# A minibinder interface on an AraC effector-binding domain

The binder covers a mixed surface on the AraC effector-binding domain-containing protein from Spirochaetaceae, whose sequence here may represent a single domain. On one side, a helix and a neighbouring loop present leucine and methionine side chains. On the other lies a helical face bearing several glutamates, while strands contribute aromatic residues to the site.

Target sequence: MEIKERQEELTVSIRTTVSLQKLPDTLTEIYGELMEYLQRREAAMQGPPFVLYHNQDMEALDVEAGFPVGQVLPDEGRVRAGRLPGGRVLSAVHTGPYTTLEKTYQPLMAHIEEKGLAVTPWMYELYLNCPDETPQEELQTEICFPLAGDSPT

Starting binder sequence: MRRRFERYVKRLLREILEEYGDDPEVRRAIAYYLGRPDEDLSPEELARMLSEDEDFEFEGFSEEAMGIFLRLLYVFILFKKNR

The two are predicted to dock like this:
Amino acid sequence: MEIKERQEELTVSIRTTVSLQKLPDTLTEIYGELMEYLQRREAAMQGPPFVLYHNQDMEALDVEAGFPVGQVLPDEGRVRAGRLPGGRVLSAVHTGPYTTLEKTYQPLMAHIEEKGLAVTPWMYELYLNCPDETPQEELQTEICFPLAGDSPT
Amino acid sequence: MRRRFERYVKRLLREILEEYGDDPEVRRAIAYYLGRPDEDLSPEELARMLSEDEDFEFEGFSEEAMGIFLRLLYVFILFKKNR
Repeated sequence: MEIKERQEELTVSIRTTVSLQKLPDTLTEIYGELMEYLQRREAAMQGPPFVLYHNQDMEALDVEAGFPVGQVLPDEGRVRAGRLPGGRVLSAVHTGPYTTLEKTYQPLMAHIEEKGLAVTPWMYELYLNCPDETPQEELQTEICFPLAGDSPT
Repeated sequence: MRRRFERYVKRLLREILEEYGDDPEVRRAIAYYLGRPDEDLSPEELARMLSEDEDFEFEGFSEEAMGIFLRLLYVFILFKKNR
């Protein structure tokens, strides 16, 4: 794991409220809609897909899923132009099935507590390779906890 | 096998409950996962449900959803400590 500086990235995304049980199917629908949007705009993604969790209410998750892009693109229906914020993040890359991701979360969260880091009330994941093209044990997922301010207590 | 993962999830939830079960929001998140979303269950009731060998084997949740639950529950606990 490391603390690193990320550049602000322009995005297109869909933000919705969904139960945990419905979330996997909802994400599939969102990415399908965004891929069609990008195709109509003749635009390319400029980085991995992301999911940003704005809360942790399992019955009503406030999630935002999207792609980085190289330019500001227009809003269309529920697709919104946005940004992944720049600044310092605590991050780690998980290698393995998504069902094992908590094993990478645990040391990140222990580090936040040990060092007294102040984090934002939201966090995001980046899916660095495609599950359709990658064996489960080779999946790579980056977990990002944005830091709030410069001197947490 | 899904059953091995489900037992692992149950073990982690028992550990979370033991440490954080005083928080009614943590209990409500676990109750939701156990199919009781509208119930205000005590830590003792939740511990009994998590020690049972037979439940619905989390049939309402894909393995992906179970994995998301685990990591979001940890994040939820972290964020409560940071408030």

The 83-residue binder meets this surface mainly through helix 4, with support from helices 1 and 2 and from loop residues. Each trial alters the working design, meaning the best so far, and is compared with it. All structures and effects on binding are computed rather than measured, and may be mistaken.

## Helix 1 and the face of helix 4

Trial 1 substitutes F to Y at position 5, in helix 1, and the modelled interface improves. The phenylalanine rests against target T99. Tyrosine preserves that contact and adds a hydrogen bond to the T99 backbone, so its hydroxyl probably supplies a polar anchor at no cost in packing. Y5 enters the working design.

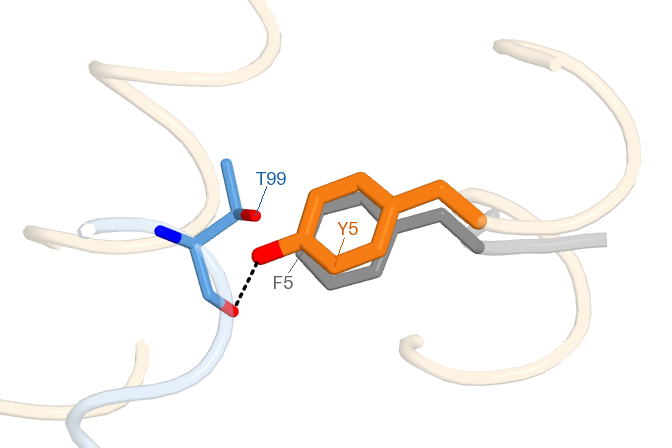
F to Y at position 5 beside target T99, with the old side chain in gray, the new one in orange and the target in blue. Here and below, any dashes link polar atoms that lie close in one sampled model; the text follows the consensus of the predictions, so the two can differ.

Trial 2, F to L at position 76 in helix 4, is far superior by the score. Both side chains lie against target Q56, and binder A29 now also meets target M58. The smaller leucine may let the binder settle more closely against this part of the target. L76 is carried forward.

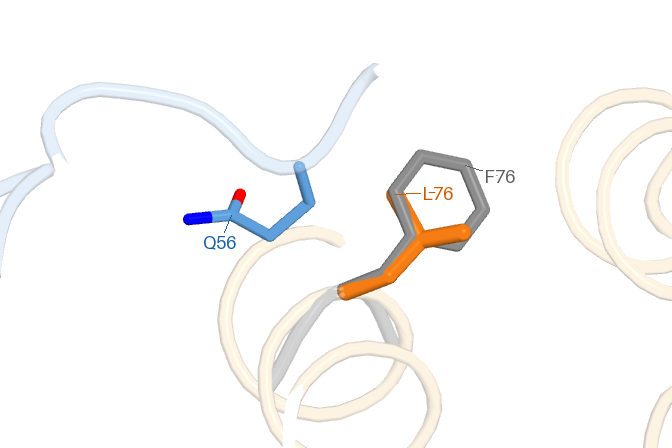
F to L at position 76, with target Q56.

With L to Y at position 70, also in helix 4, the modelled interface deteriorates sharply in trial 3. Tyrosine contacts target E102 just as leucine does, so the contacts do not explain the loss. The rigid ring may be too large for the available space. L70 stays.

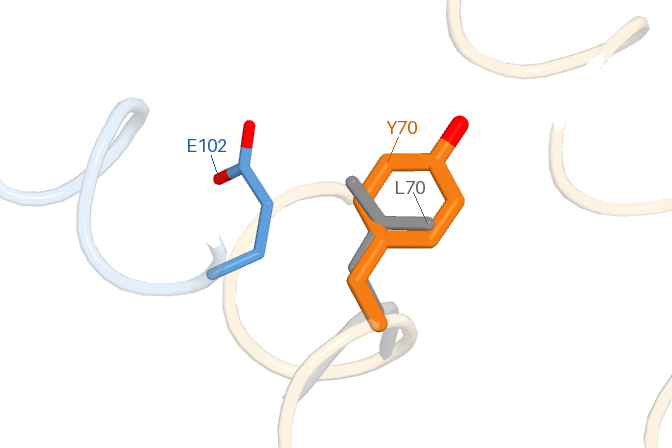
L to Y at position 70, with target E102.

## The end of helix 4 and the flanking positions

Trial 4 combines M to S at position 1 with F to N at position 79, and the modelled interface improves. Neither residue at position 1 engages the target consistently. Near the end of helix 4, F79 lies against target Q56, V119, P121, W122, M123 and F145, whereas asparagine forms hydrogen bonds to Q56 and the P121 backbone. Binder L78 also loses its contact with target M109. Relief of crowding at position 79 is a plausible cause, although the trial cannot separate the substitutions. Both join the working design.

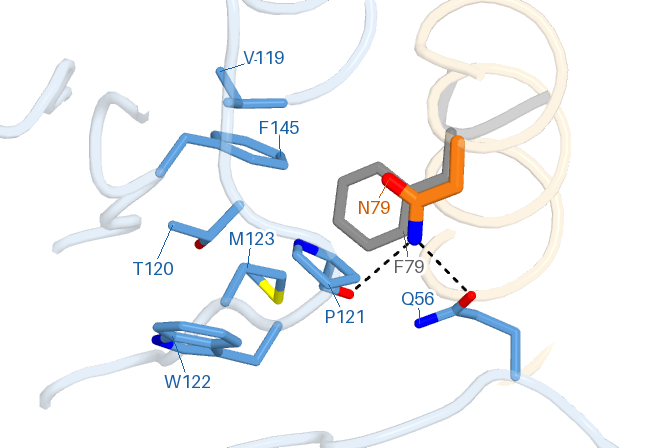
F to N at position 79, with target Q56, V119 through M123, and F145.

Trial 5 pairs G to H at position 60 with N to M at position 82 and leaves the modelled interface about level. In the loop, the G60 backbone bonds to target Q21, which histidine only grazes. In helix 4, N82 bonds to the backbone of target V119, while methionine merely brushes target I112, L117 and A118. Neither hydrogen bond appears decisive, and the pair is not adopted.

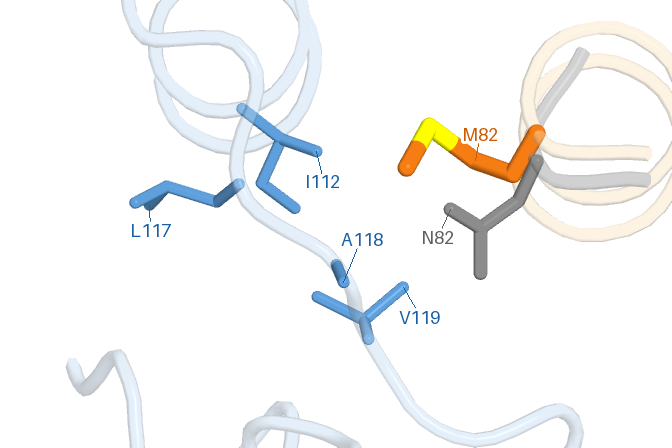
N to M at position 82, with target I112, L117, A118 and V119.

In trial 6, K to R at position 81 makes no appreciable difference by the score. Either cation forms a salt bridge from helix 4 to target E113, which probably makes them interchangeable. Binder L78 regains target M109 without evident benefit, and K81 remains.

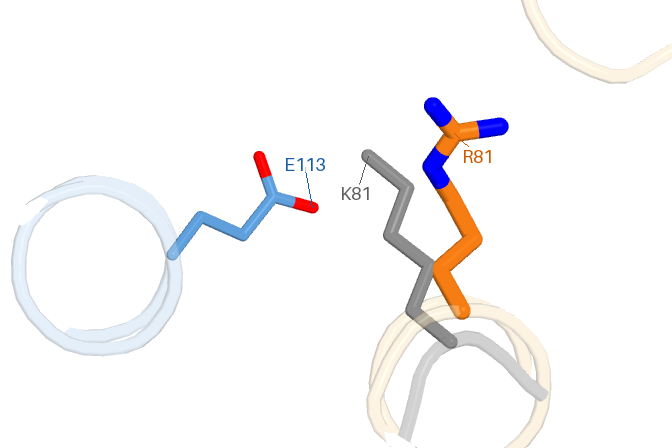
K to R at position 81, with target E113.

## Helix 2 and the loop region

Trial 7 introduces R to H at position 28 and Y to A at position 32, both in helix 2, and is comparable by the score. R28 has no persistent partner on the target, but histidine forms a hydrogen bond to target E59. Y32 covers target L20, M58 and E59, of which alanine retains only E59, while binder Y33 picks up L20.

Elsewhere, binder A29 leaves target M58, binder R71 loses its bond to the backbone of target Y98, and binder D38 no longer lies near the like charge of target E59. These gains and losses may cancel. Neither substitution is kept.

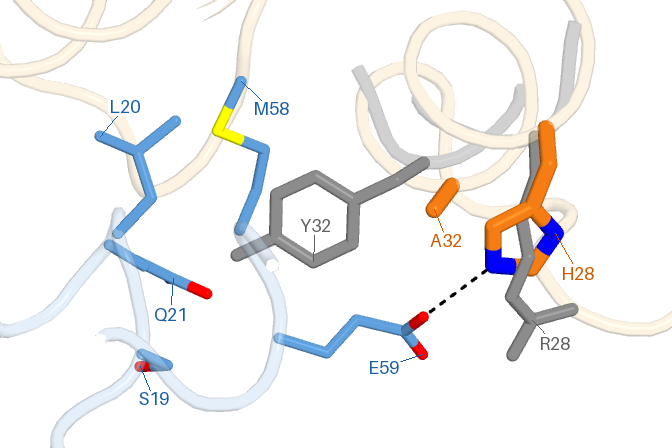
Y to A at position 32 and R to H at position 28, with target L20, M58 and E59 among the residues drawn.

After E to S at position 54 in trial 8, the modelled interface is essentially unchanged. This loop position makes no lasting contact with the target in either form, so its charge seems to matter little. The working design retains E54.

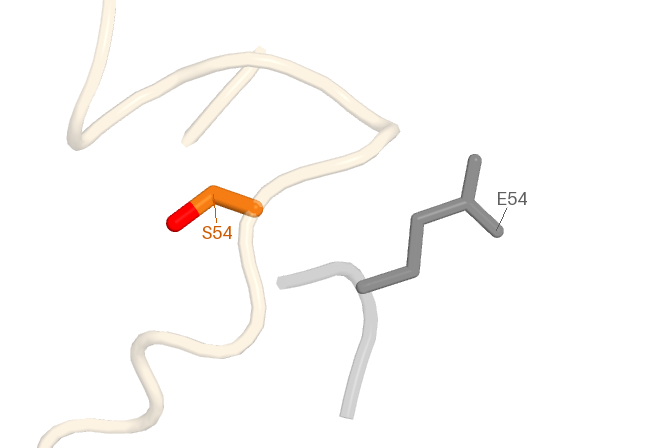
E to S at position 54, with the old binder overlaid on the new pose and no target residue near enough to draw.

Trial 9, Y to I at position 32, is neither superior nor inferior by the score. Isoleucine keeps target M58 and E59 but gives up L20, and the bond from binder R71 to the target Y98 backbone again disappears. An aromatic ring appears optional here, though Y32 stays.

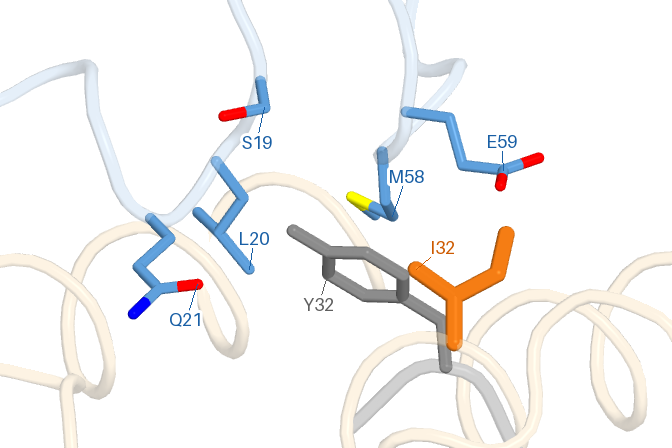
Y to I at position 32, with target S19, L20, Q21, M58 and E59.

## Helix 4 and the acidic edges of the site

In trial 10, L to G at position 70 is inferior by the score. Glycine scarcely reaches target E102, against which leucine rests, and a new contact between binder Y8 and target K103 does not make up the difference. Lost packing and glycine's poor helix propensity could both contribute. Since tyrosine also fares worse, an intermediate size seems preferred, and L70 is retained.

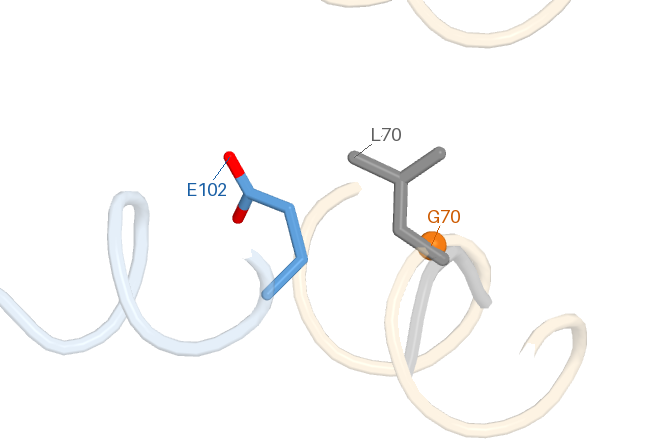
L to G at position 70, with target E102.

Trial 11 makes N to L at position 79 together with K to R at position 81, and the modelled interface holds steady. Leucine exchanges the hydrogen bonds to target Q56 and P121 for packing against P121. Arginine maintains the salt bridge to target E113, and binder L78 recovers target M109. Because R81 is neutral alone, leucine appears to serve about as well as asparagine. This suggests that avoiding phenylalanine's bulk matters more at position 79 than hydrogen bonding does. The pair is set aside.

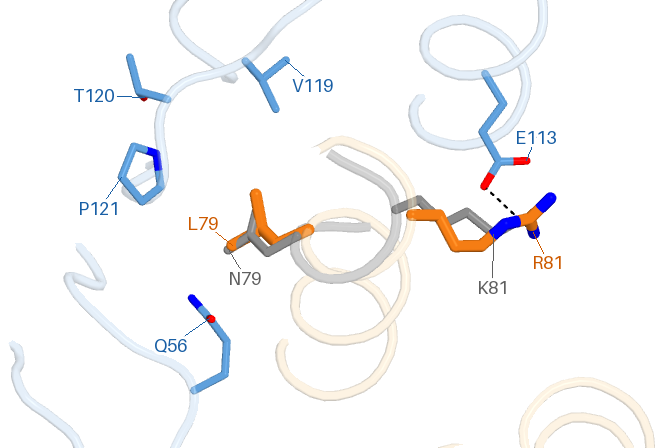
N to L at position 79 and K to R at position 81, with target Q56, E113, V119, T120 and P121.

P to Q at position 37, in trial 12, has little effect by the score. The loop proline only skims target E59, while the longer glutamine lies against it. Extra contact at this charged edge seems to be worth little, and P37 remains.

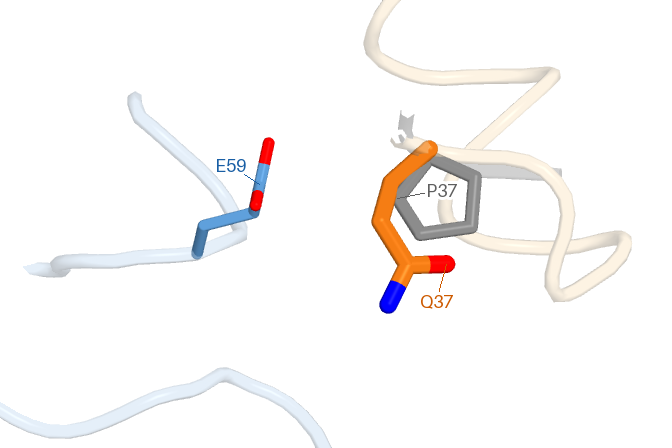
P to Q at position 37, with target E59.

Trial 13 substitutes Y to Q at position 74, and the modelled interface is on a par with that of the working design. From helix 4, tyrosine spans target E102, Q106 and M109 and forms a hydrogen bond to Q106. Glutamine makes only glancing contact with these and with target Y105. Binder L78 regains target M109, while binder G60 loses its bond to target Q21. The contacts do not readily explain this tolerance. Y74 is kept.

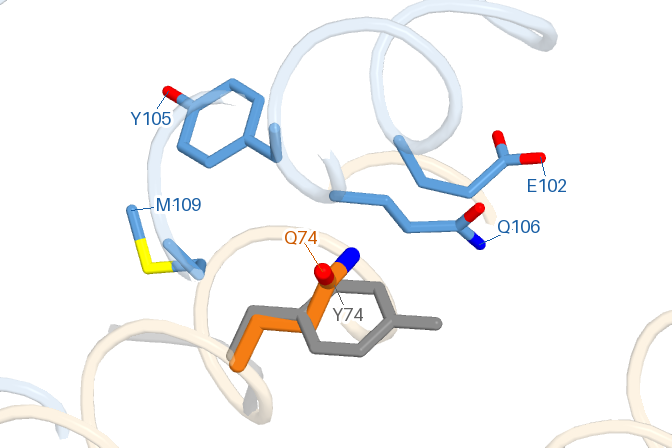
Y to Q at position 74, with target E102, Y105, Q106 and M109.

## The patch around target L20 and its surroundings

Trial 14, F to V at position 69 in helix 4, is far inferior by the score. Phenylalanine bridges target L20 and M58, whereas valine reaches only L20. The ring probably fills a hydrophobic gap between the target's helix and loop that a short side chain cannot, and the β-branched valine may also suit the binder's helix less well. F69 stays.

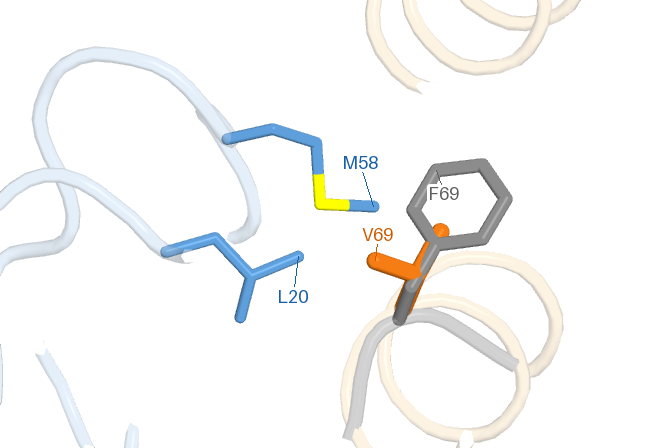
F to V at position 69, with target L20 and M58.

With P to L at position 37 in trial 15, the modelled interface neither improves nor deteriorates appreciably. Leucine makes fuller contact with target E59 than proline does, and binder D38 is no longer close to that like charge. As with glutamine, the changes may be too exposed to solvent to matter. The substitution is not adopted.

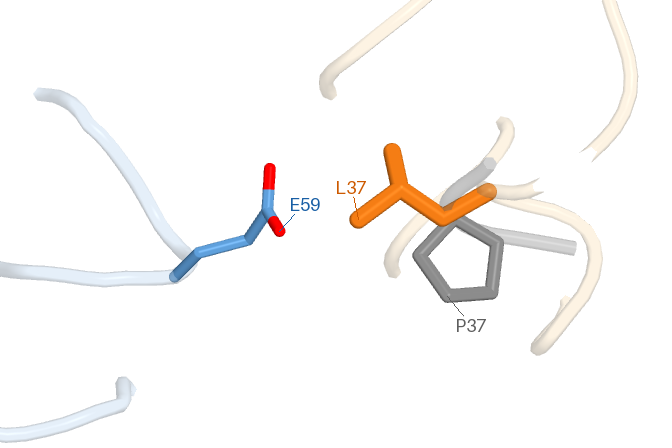
P to L at position 37, with target E59.

Trial 16 changes I to F at position 68, in helix 4, and is roughly equivalent by the score. Isoleucine contacts target L20, L23 and Y53. Phenylalanine keeps L23 and Y53 but trades L20 for target P24 and L27, while binder F61 loses target Q21. This hydrophobic patch seems to accommodate either shape, and I68 is retained.

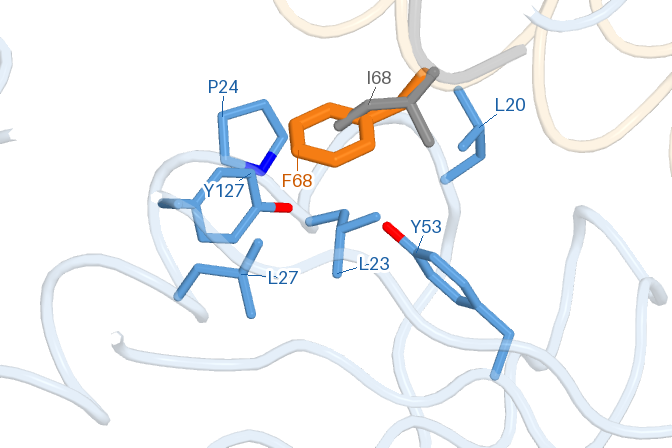
I to F at position 68, with target L20, L23, P24, L27, Y53 and Y127.

Trial 17 couples S to D at position 62 with L to I at position 70, leaving the modelled interface much as it is. Serine and aspartate alike only graze target P24 from the loop. Isoleucine preserves the contact with target E102, although binder R71 loses its bond to the target Y98 backbone. The result is consistent with position 70 preferring a medium aliphatic side chain. Neither substitution is carried forward.

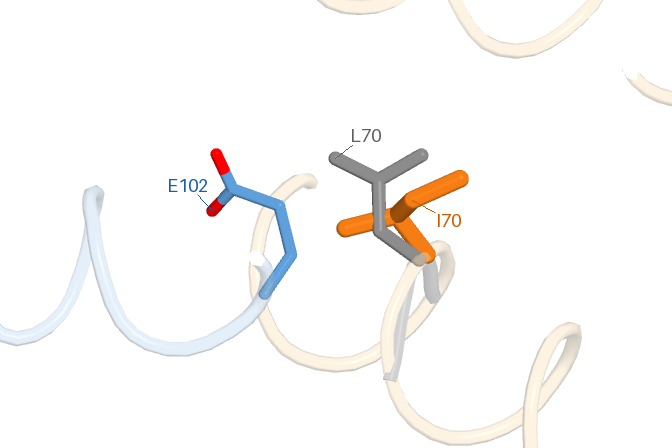
L to I at position 70, with target E102.

## The interface as a whole

The best design overall is the working design from trial 4, carrying M to S at position 1, F to Y at position 5, F to L at position 76 and F to N at position 79. It is far superior to the starting binder by the score, and its interface is predicted with confidence.

Final binder sequence: SRRRYERYVKRLLREILEEYGDDPEVRRAIAYYLGRPDEDLSPEELARMLSEDEDFEFEGFSEEAMGIFLRLLYVLILNKKNR

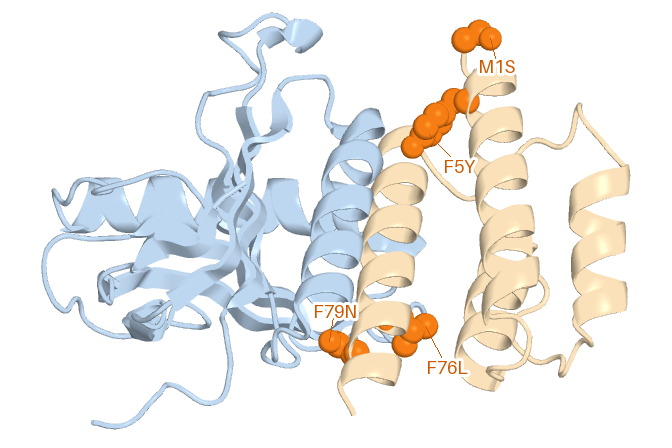
The final complex, with the target in pale blue, the binder in pale orange and the side chains that differ from the start as orange spheres.

The predictions favor a binder anchored by helix 4, with side chains sized to their surroundings. They point to a large hydrophobic residue at position 69 spanning target L20 and M58, a medium aliphatic residue at 70 against target E102, and leucine at 76 beside target Q56. Asparagine or leucine suits position 79, and tyrosine at position 5 reaches the backbone of target T99. Position 68 accepts isoleucine or phenylalanine, and position 81 lysine or arginine.

In the model, binder R71 also forms a salt bridge with target E125, while binder L72, V75 and L78 cover largely hydrophobic surface, although no trial tests these positions. Added contacts around target E59 bring no clear predicted gain. The choices to avoid are valine at position 69, glycine or tyrosine at 70, and phenylalanine at 76 and probably at 79.